Point mutations in a minibinder against a Prochlorococcus DUF1651 domain-containing protein

The target sequence, from a DUF1651 domain-containing protein of Prochlorococcus, is: MKRDGWLKEPSGVWVLRFRYDWESWDQNPKVLIDKGRMERNGIPLLKTRRRMRRNLAIQLWKDLLATGWRRINPQWE

The starting design, a 72-residue minibinder, is: MDEEASEVRAEEEDFISKHLPRDDRRNNRRRFRRIVRRYRQSGRPGGISREEFRRRAARLRRVLRVLAYLAQ

The two are predicted to dock like this:
């Protein structure tokens, strides 16, 4: 996973942002997952933020693609 | 014969009903029902084997549990 990875739900309602947590000091790398709801102005509204172990985040990314989520361009900074 | 598919269907339908937001339920029900339908069409174009059904169902189950977690 490069800098940021963005996926959009097939229905178009939800997006997820995957980003490495570079500020982690422990030996257990984490990925920040932001869940956003698409709004009428075209910018997602952040609803939740979670940290996930890197291995689980990679598996989730692959599973989401396999179930129909699609890669999109970054929506936030 | 189809007891495993029926059990998996019942378990995932129950989980979807209890743990996902209302707007997320419909889309995920459709995805899951499509997998079951394609398994029931085994031997026809577009059908899937029991092994492929198990693989797709397990993948969707993992996704649903994580999406429920992320929604909290």
């Amino acid at each position: 996973m490069k800098r940021d990875g963005w996926l959009k739900e097939p229905s178009g309602v939800w997006v997820l942002r995957f980003r490495y947590d570079w500020e982690s000091w422990d030996q257990n790398p984490k990925v920040l997952i932001d869940k956003g709801r698409m709004e009428r102005n075209g910018i997602p509204l952040l609803k939740t933020r979670r940290r996930m172990r890197r291995n689980l985040a990679i598996q989730l990314w692959k599973d989401l693609l396999a179930t129909g989520w699609r890669r999109i361009n970054p929506q936030w900074e | 014969m189809d007891e495993e598919a029926s059990e998996v269907r019942a378990e995932e339908e129950d989980f979807i009903s209890k743990h996902l937001p209302r707007d997320d339920r419909r889309n995920n029900r459709r995805r899951f029902r499509r997998i079951v339908r394609r398994y029931r069409q085994s031997g026809r174009p577009g059908g899937i084997s029991r092994e492929e059904f198990r693989r797709r169902a397990a993948r969707l189950r993992r996704v649903l549990r994580v999406l429920a977690y992320l929604a909290q």

The site spans a helix, several strands and nearby loops of the target. Binder helix 3 lies along the target helix bearing L60, D63, L64, A66 and T67, and reaches the target strand residues L16, I33, T48 and R50. Binder helix 2 faces target E9, P10, S11, W14 and K35. All structures described here, and all gains, losses and neutral effects, are computational estimates rather than measurements.

The first mutant carries V66->A in binder helix 3, where the valine rests against target L60. Should this mutation be adopted, the target is predicted to be held far more tightly. The alanine still meets target L60, while binder Y69 gains hydrogen bonds to target R50 and the R51 backbone and packs against target M52. Binder L67 loses contact with target W69. The smaller side chain probably lets the end of helix 3 settle closer to the strands. The mutation is carried forward.

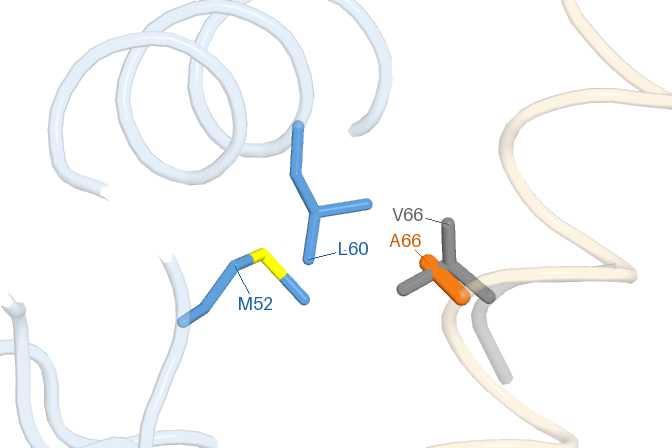
Binder V66->A beside target M52 and L60, with the old side chain in gray, the new one in orange and target residues in blue. Here and below, any dashes link polar atoms that lie close in one sampled model; only those that persist from model to model count as bonds in the text.

The next mutation, F32->L, alters a residue of binder helix 2 that has no lasting contact with the target. In simulations of the complex, this mutant is predicted to bind more favorably than the best design so far. The leucine also stays off the target, although a hydrogen bond from binder N27 to target E9, seen in the starting design, reappears. The benefit may be indirect, through the seating of helix 2. The mutation is kept.

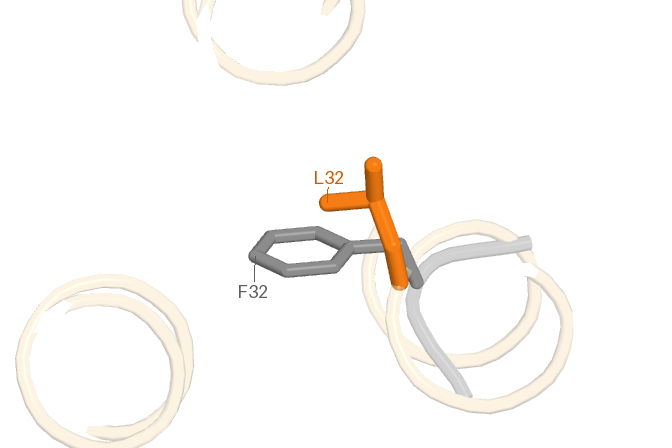
Binder F32->L, with no target residue near enough to be drawn.

A double mutant combines R59->T and L70->Q in helix 3. Binder R59 lies across target D63, A66 and T67, and binder L70 sits against target L16, I33 and R50, with a backbone hydrogen bond to target T48. Carrying both, the binder is expected to be far weaker than the best design so far. The threonine reaches only target D63 and the glutamine only target R50, while binder R62 adds packing against target D63. Shorter reach at 59 and a polar amide in a largely hydrophobic patch are both plausible causes, and this mutant cannot separate them. Neither mutation is kept.

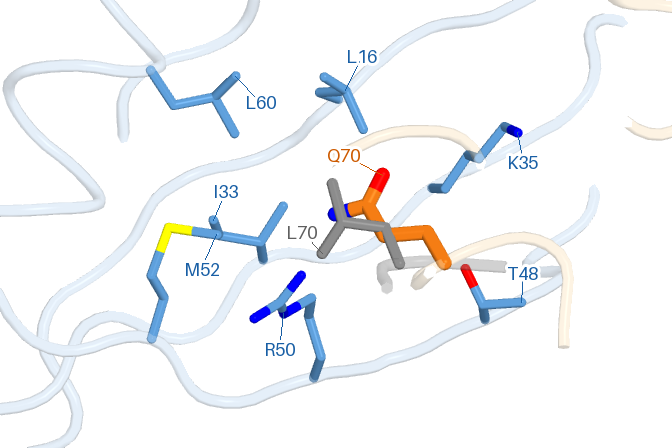
Binder L70->Q among target L16, I33, K35, T48, R50, M52 and L60.

L70->Y alone replaces the same binder leucine, which contacts target L16, I33, T48 and R50. With this mutation, the target is predicted to be held far more weakly. The mutant cannot be placed on the target with confidence, so its contacts offer no explanation. The ring may simply be too large for the space, and leucine stays.

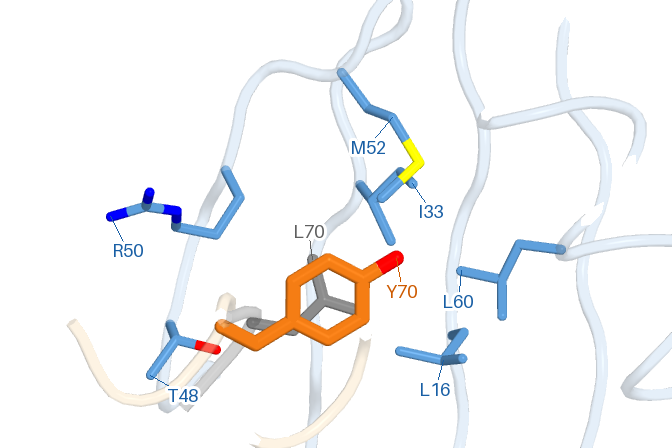
Binder L70->Y with target L16, I33, T48, R50, M52 and L60.

R59->Y changes only the binder arginine that spans target D63, A66 and T67. In the modelled complex, this mutant binds far less favorably than the best design so far. The tyrosine touches only target A66. A rigid, neutral ring probably cannot follow the target helix as arginine does, or complement the acidic D63 there. Arginine is retained.

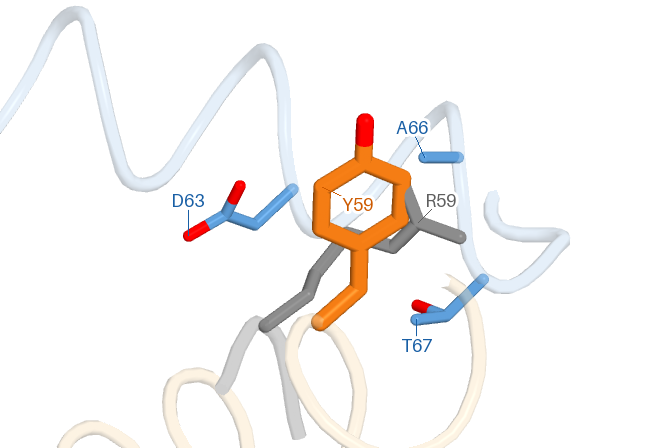
Binder R59->Y opposite target D63, A66 and T67.

D2->E lies in a loop at the binder's N terminus, where the aspartate makes no stable target contact. Carrying it, the binder is expected to be about as strong as the best design so far. The glutamate has the same charge and likewise stays off the target, which probably explains the result. It is not adopted.

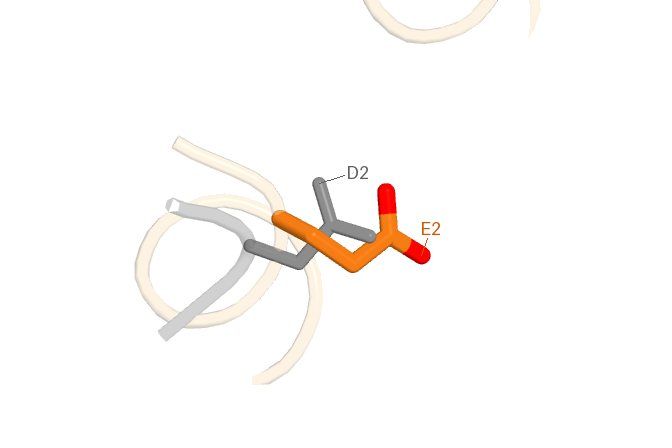
Binder D2->E, with no target residue within drawing range.

The next mutant pairs E12->L in binder helix 1 with A71->S in helix 3. Binder E12 does not engage the target, and binder A71 only grazes target K35 and T48. Should both be adopted, the target is predicted to be held more tightly. The leucine makes no lasting target contact, but the serine hydrogen-bonds to target K35, and binder N27 gains a hydrogen bond to the backbone of target S11. A small hydroxyl group appears to suit this polar edge, although an indirect contribution from the leucine cannot be excluded. Both are carried forward.

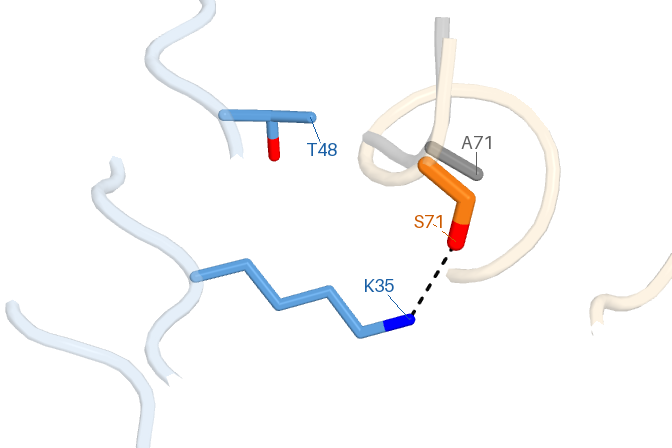
Binder A71->S next to target K35 and T48.

R31->Y replaces an arginine in binder helix 2 that now packs against target E9, forms a salt bridge with it and hydrogen-bonds to the backbone of target T67. In simulations, this mutant is predicted to bind about as favorably as the best design so far. The tyrosine leans on target T67, binder N27 loses its bond to target S11, and binder R59 gains a salt bridge with target D63. Either the new contacts offset the old, or the old contribute little. The mutation is not kept.

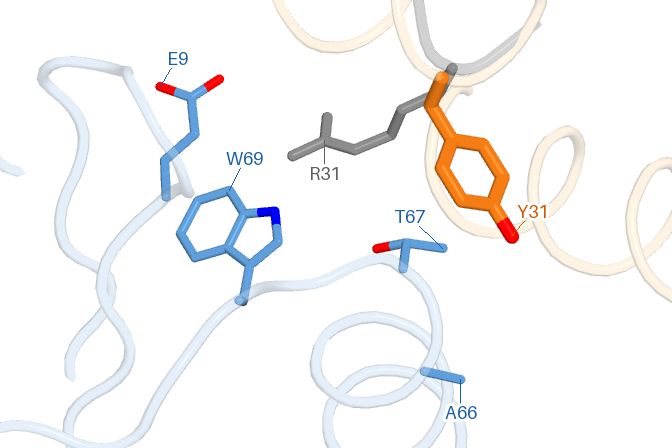
Binder R31->Y near target E9, A66, T67 and W69.

D24->F removes an aspartate in binder helix 2 that packs against and hydrogen-bonds to target W14 and pairs with target K35, while lying near the like-charged target E9. Carrying this mutation, the binder is expected to be far weaker than the best design so far. The phenylalanine keeps only the packing against W14. Binder D23 loses contacts with target W14 and R37, and binder N27 its hydrogen bond to target E9. Binder N28 and R31 now meet target W14, and binder R59 pairs with target D63. These gains apparently cannot replace the polar network around the aspartate, which is retained.

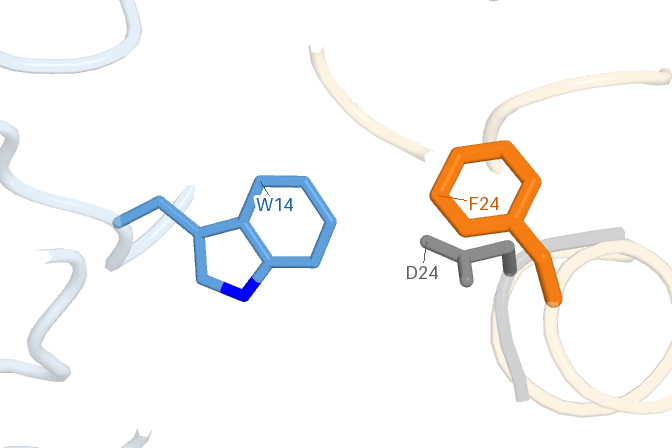
Binder D24->F at target W14, with the previous binder superimposed on the new pose.

Another double mutant carries N27->F and R59->K. Binder N27 packs against target E9 and hydrogen-bonds to it and to the target S11 backbone, while binder R59 covers target D63, A66 and T67. With this pair in place, the target is predicted to be held far more weakly. The phenylalanine lies against target E9 and P10 without hydrogen bonds, and the lysine no longer reaches target T67. Binder R31 trades its salt bridge with target E9 for packing against target T67. Lost polar contacts or the shorter side chain at 59 could each be responsible, and neither mutation is kept.

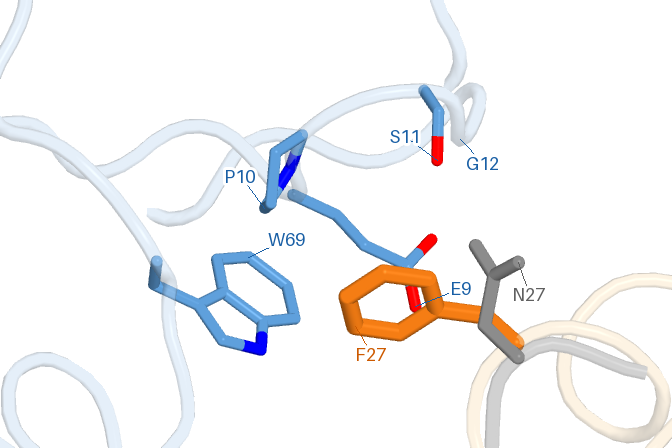
Binder N27->F with target E9, P10, S11, G12 and W69.

D23->R and R62->H are tested together. Binder D23, in helix 2, contacts target V13 and W14 and forms a salt bridge with target R37, and binder R62, in helix 3, forms one with target D63. In the modelled complex, this mutant binds far less favorably than the best design so far. The new arginine touches target W14 and R37, bringing like charges together. The histidine contacts target Q59, L60 and D63, with a hydrogen bond in place of the salt bridge. Binder N27 and R31 also lose their bonds to the target backbone. Lost charge pairing is the likely cause, though the share of each mutation is unknown. Both are discarded.

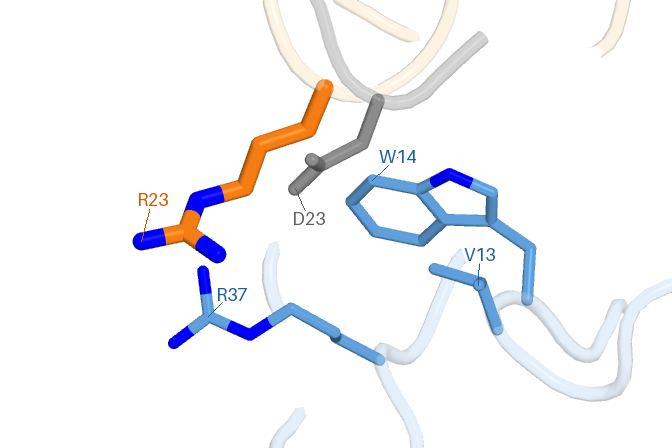
Binder D23->R beside target V13, W14 and R37.

R26->L alters an arginine in binder helix 2 that only brushes target S11. Carrying this mutation, the binder is expected to differ little from the best design so far. The leucine has no persistent target contact, suggesting that the position is peripheral. The mutation is not adopted.

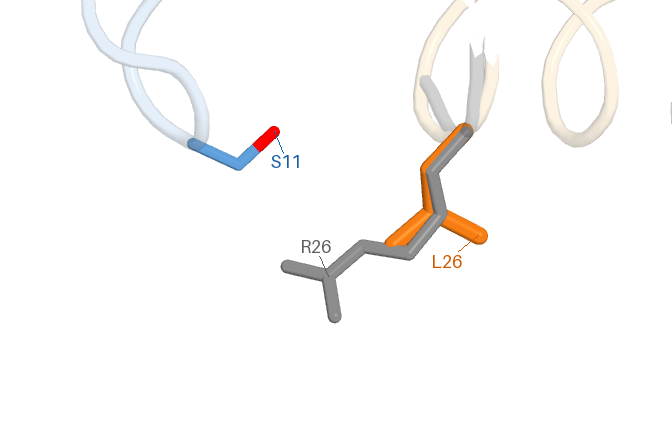
Binder R26->L near target S11.

L70->Y is tested again, now in a binder that includes L12 and S71. The leucine at 70 still contacts target L16, I33, T48 and R50. Should tyrosine be adopted here, the target is predicted to be held far more weakly. The tyrosine keeps target I33, R50 and the bond to T48, but exchanges target L16 for M52. Binder Y69 loses its hydrogen bonds to target R50 and R51 and its contact with target M52, while binder Q72 gains a backbone bond to target R50. The ring appears to fit the leucine's pocket poorly and to displace its neighbor, so leucine stays.

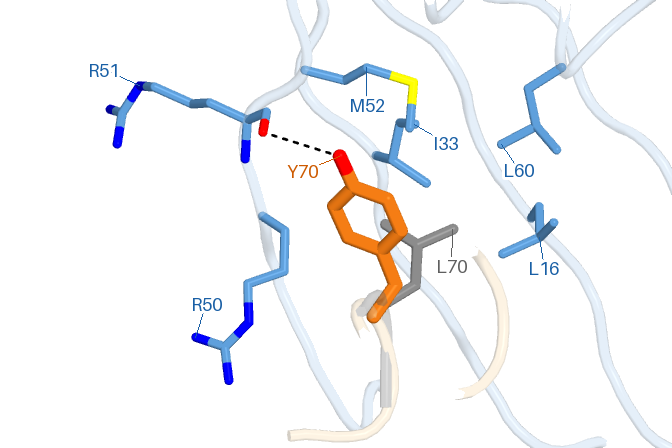
Binder L70->Y among target L16, I33, R50, R51, M52 and L60.

V63->Y replaces a valine in binder helix 3 that sits against target D63 and L64. In simulations, this mutant is predicted to bind far less favorably than the best design so far. The tyrosine keeps target L64, loses target D63 and hydrogen-bonds to target W69. Binder L67 and L70 gain contacts with target K35 and M52, respectively, but binder N27 leaves target E9. The added bulk probably alters how both helices sit, and valine is retained.

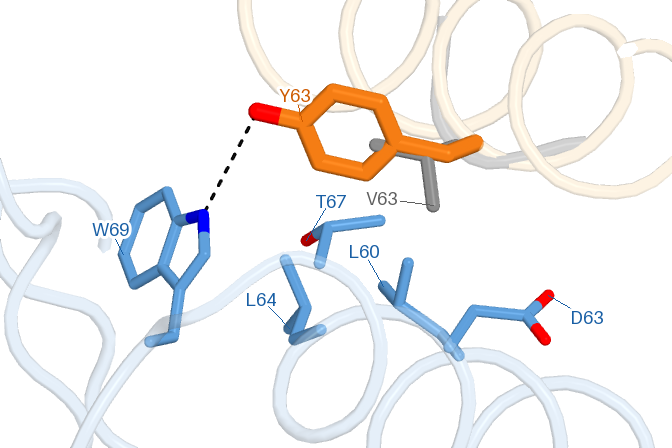
Binder V63->Y with target L60, D63, L64, T67 and W69.

P21->Y changes a binder loop proline in marginal contact with target K35. Carrying this mutation, the binder is expected to be weaker than the best design so far. The pose shifts, with the tyrosine packing against target E9, P10, T67 and W69 and hydrogen-bonding to T67 and W69. Binder I16 and L20 also reach target T67, but binder D23 loses target W14 and R37. The new contacts seem not to repay the displacement of helix 2, and the mutation is dropped.

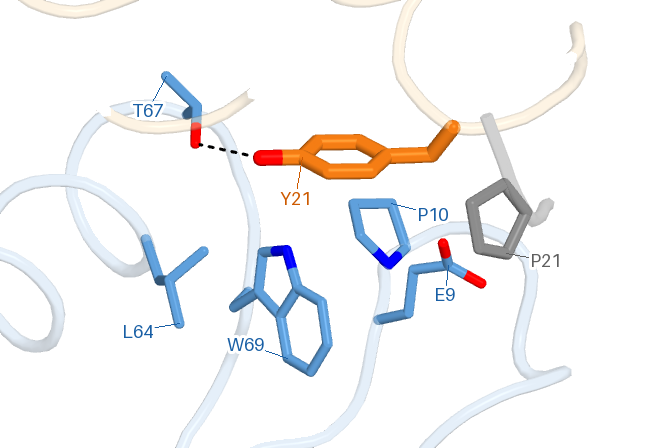
Binder P21->Y near target E9, P10, L64, T67 and W69, with the previous binder superimposed on the new pose.

R31->L revisits the binder arginine that links target E9 and the T67 backbone. With this mutation, the target is predicted to be held about equally tightly. The leucine rests on target T67, and binder N27 again loses its bond to target S11. Together with the tyrosine mutant, this suggests that the salt bridge from position 31 is dispensable. The mutation is not kept.

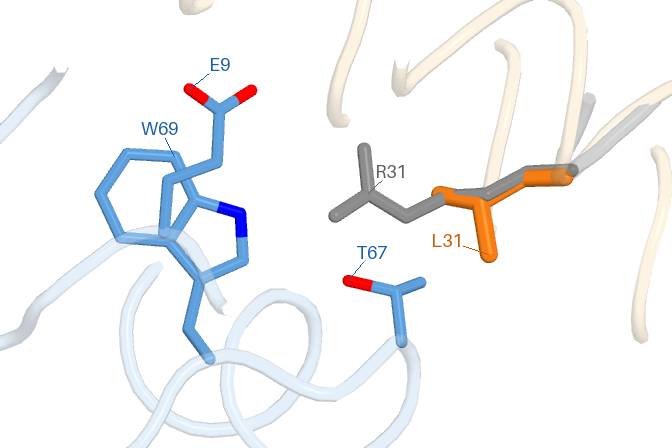
Binder R31->L beside target E9, T67 and W69.

The best design overall carries E12->L, F32->L, V66->A and A71->S, and is predicted to bind far more strongly than the starting design. Its sequence is: MDEEASEVRAELEDFISKHLPRDDRRNNRRRLRRIVRRYRQSGRPGGISREEFRRRAARLRRVLRALAYLSQ

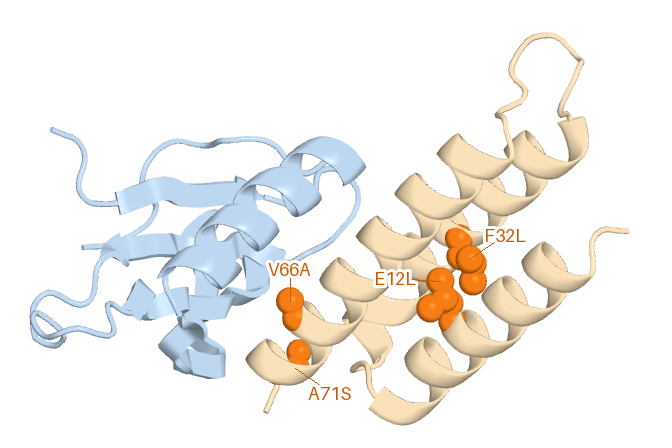
The whole final complex, with the target in pale blue, the binder in pale orange and the side chains that differ from the start as orange spheres.

The predictions favor a binder whose helix 3 fits closely against the target, with compact side chains at binder positions 63 and 66, valine and alanine, facing target L64 and L60. They favor leucine at 70 for the pocket formed by target L16, I33 and R50, room for binder Y69 to meet the target strand, and arginine at 59 along the target helix. On helix 2, they favor aspartate at 24 for target W14 and K35, and leucine over phenylalanine at 32, apparently for indirect reasons. Binder D23, N27, R62 and S71 supply polar partners for target R37, E9, D63 and K35, respectively, although each is tested only in a double mutant. Positions 2, 26 and 31 tolerate the substitutions tried. The predictions disfavor aromatic replacements at binder positions 21, 24, 59, 63 and 70, even where a ring makes new contacts, and probably also a positive charge facing target R37.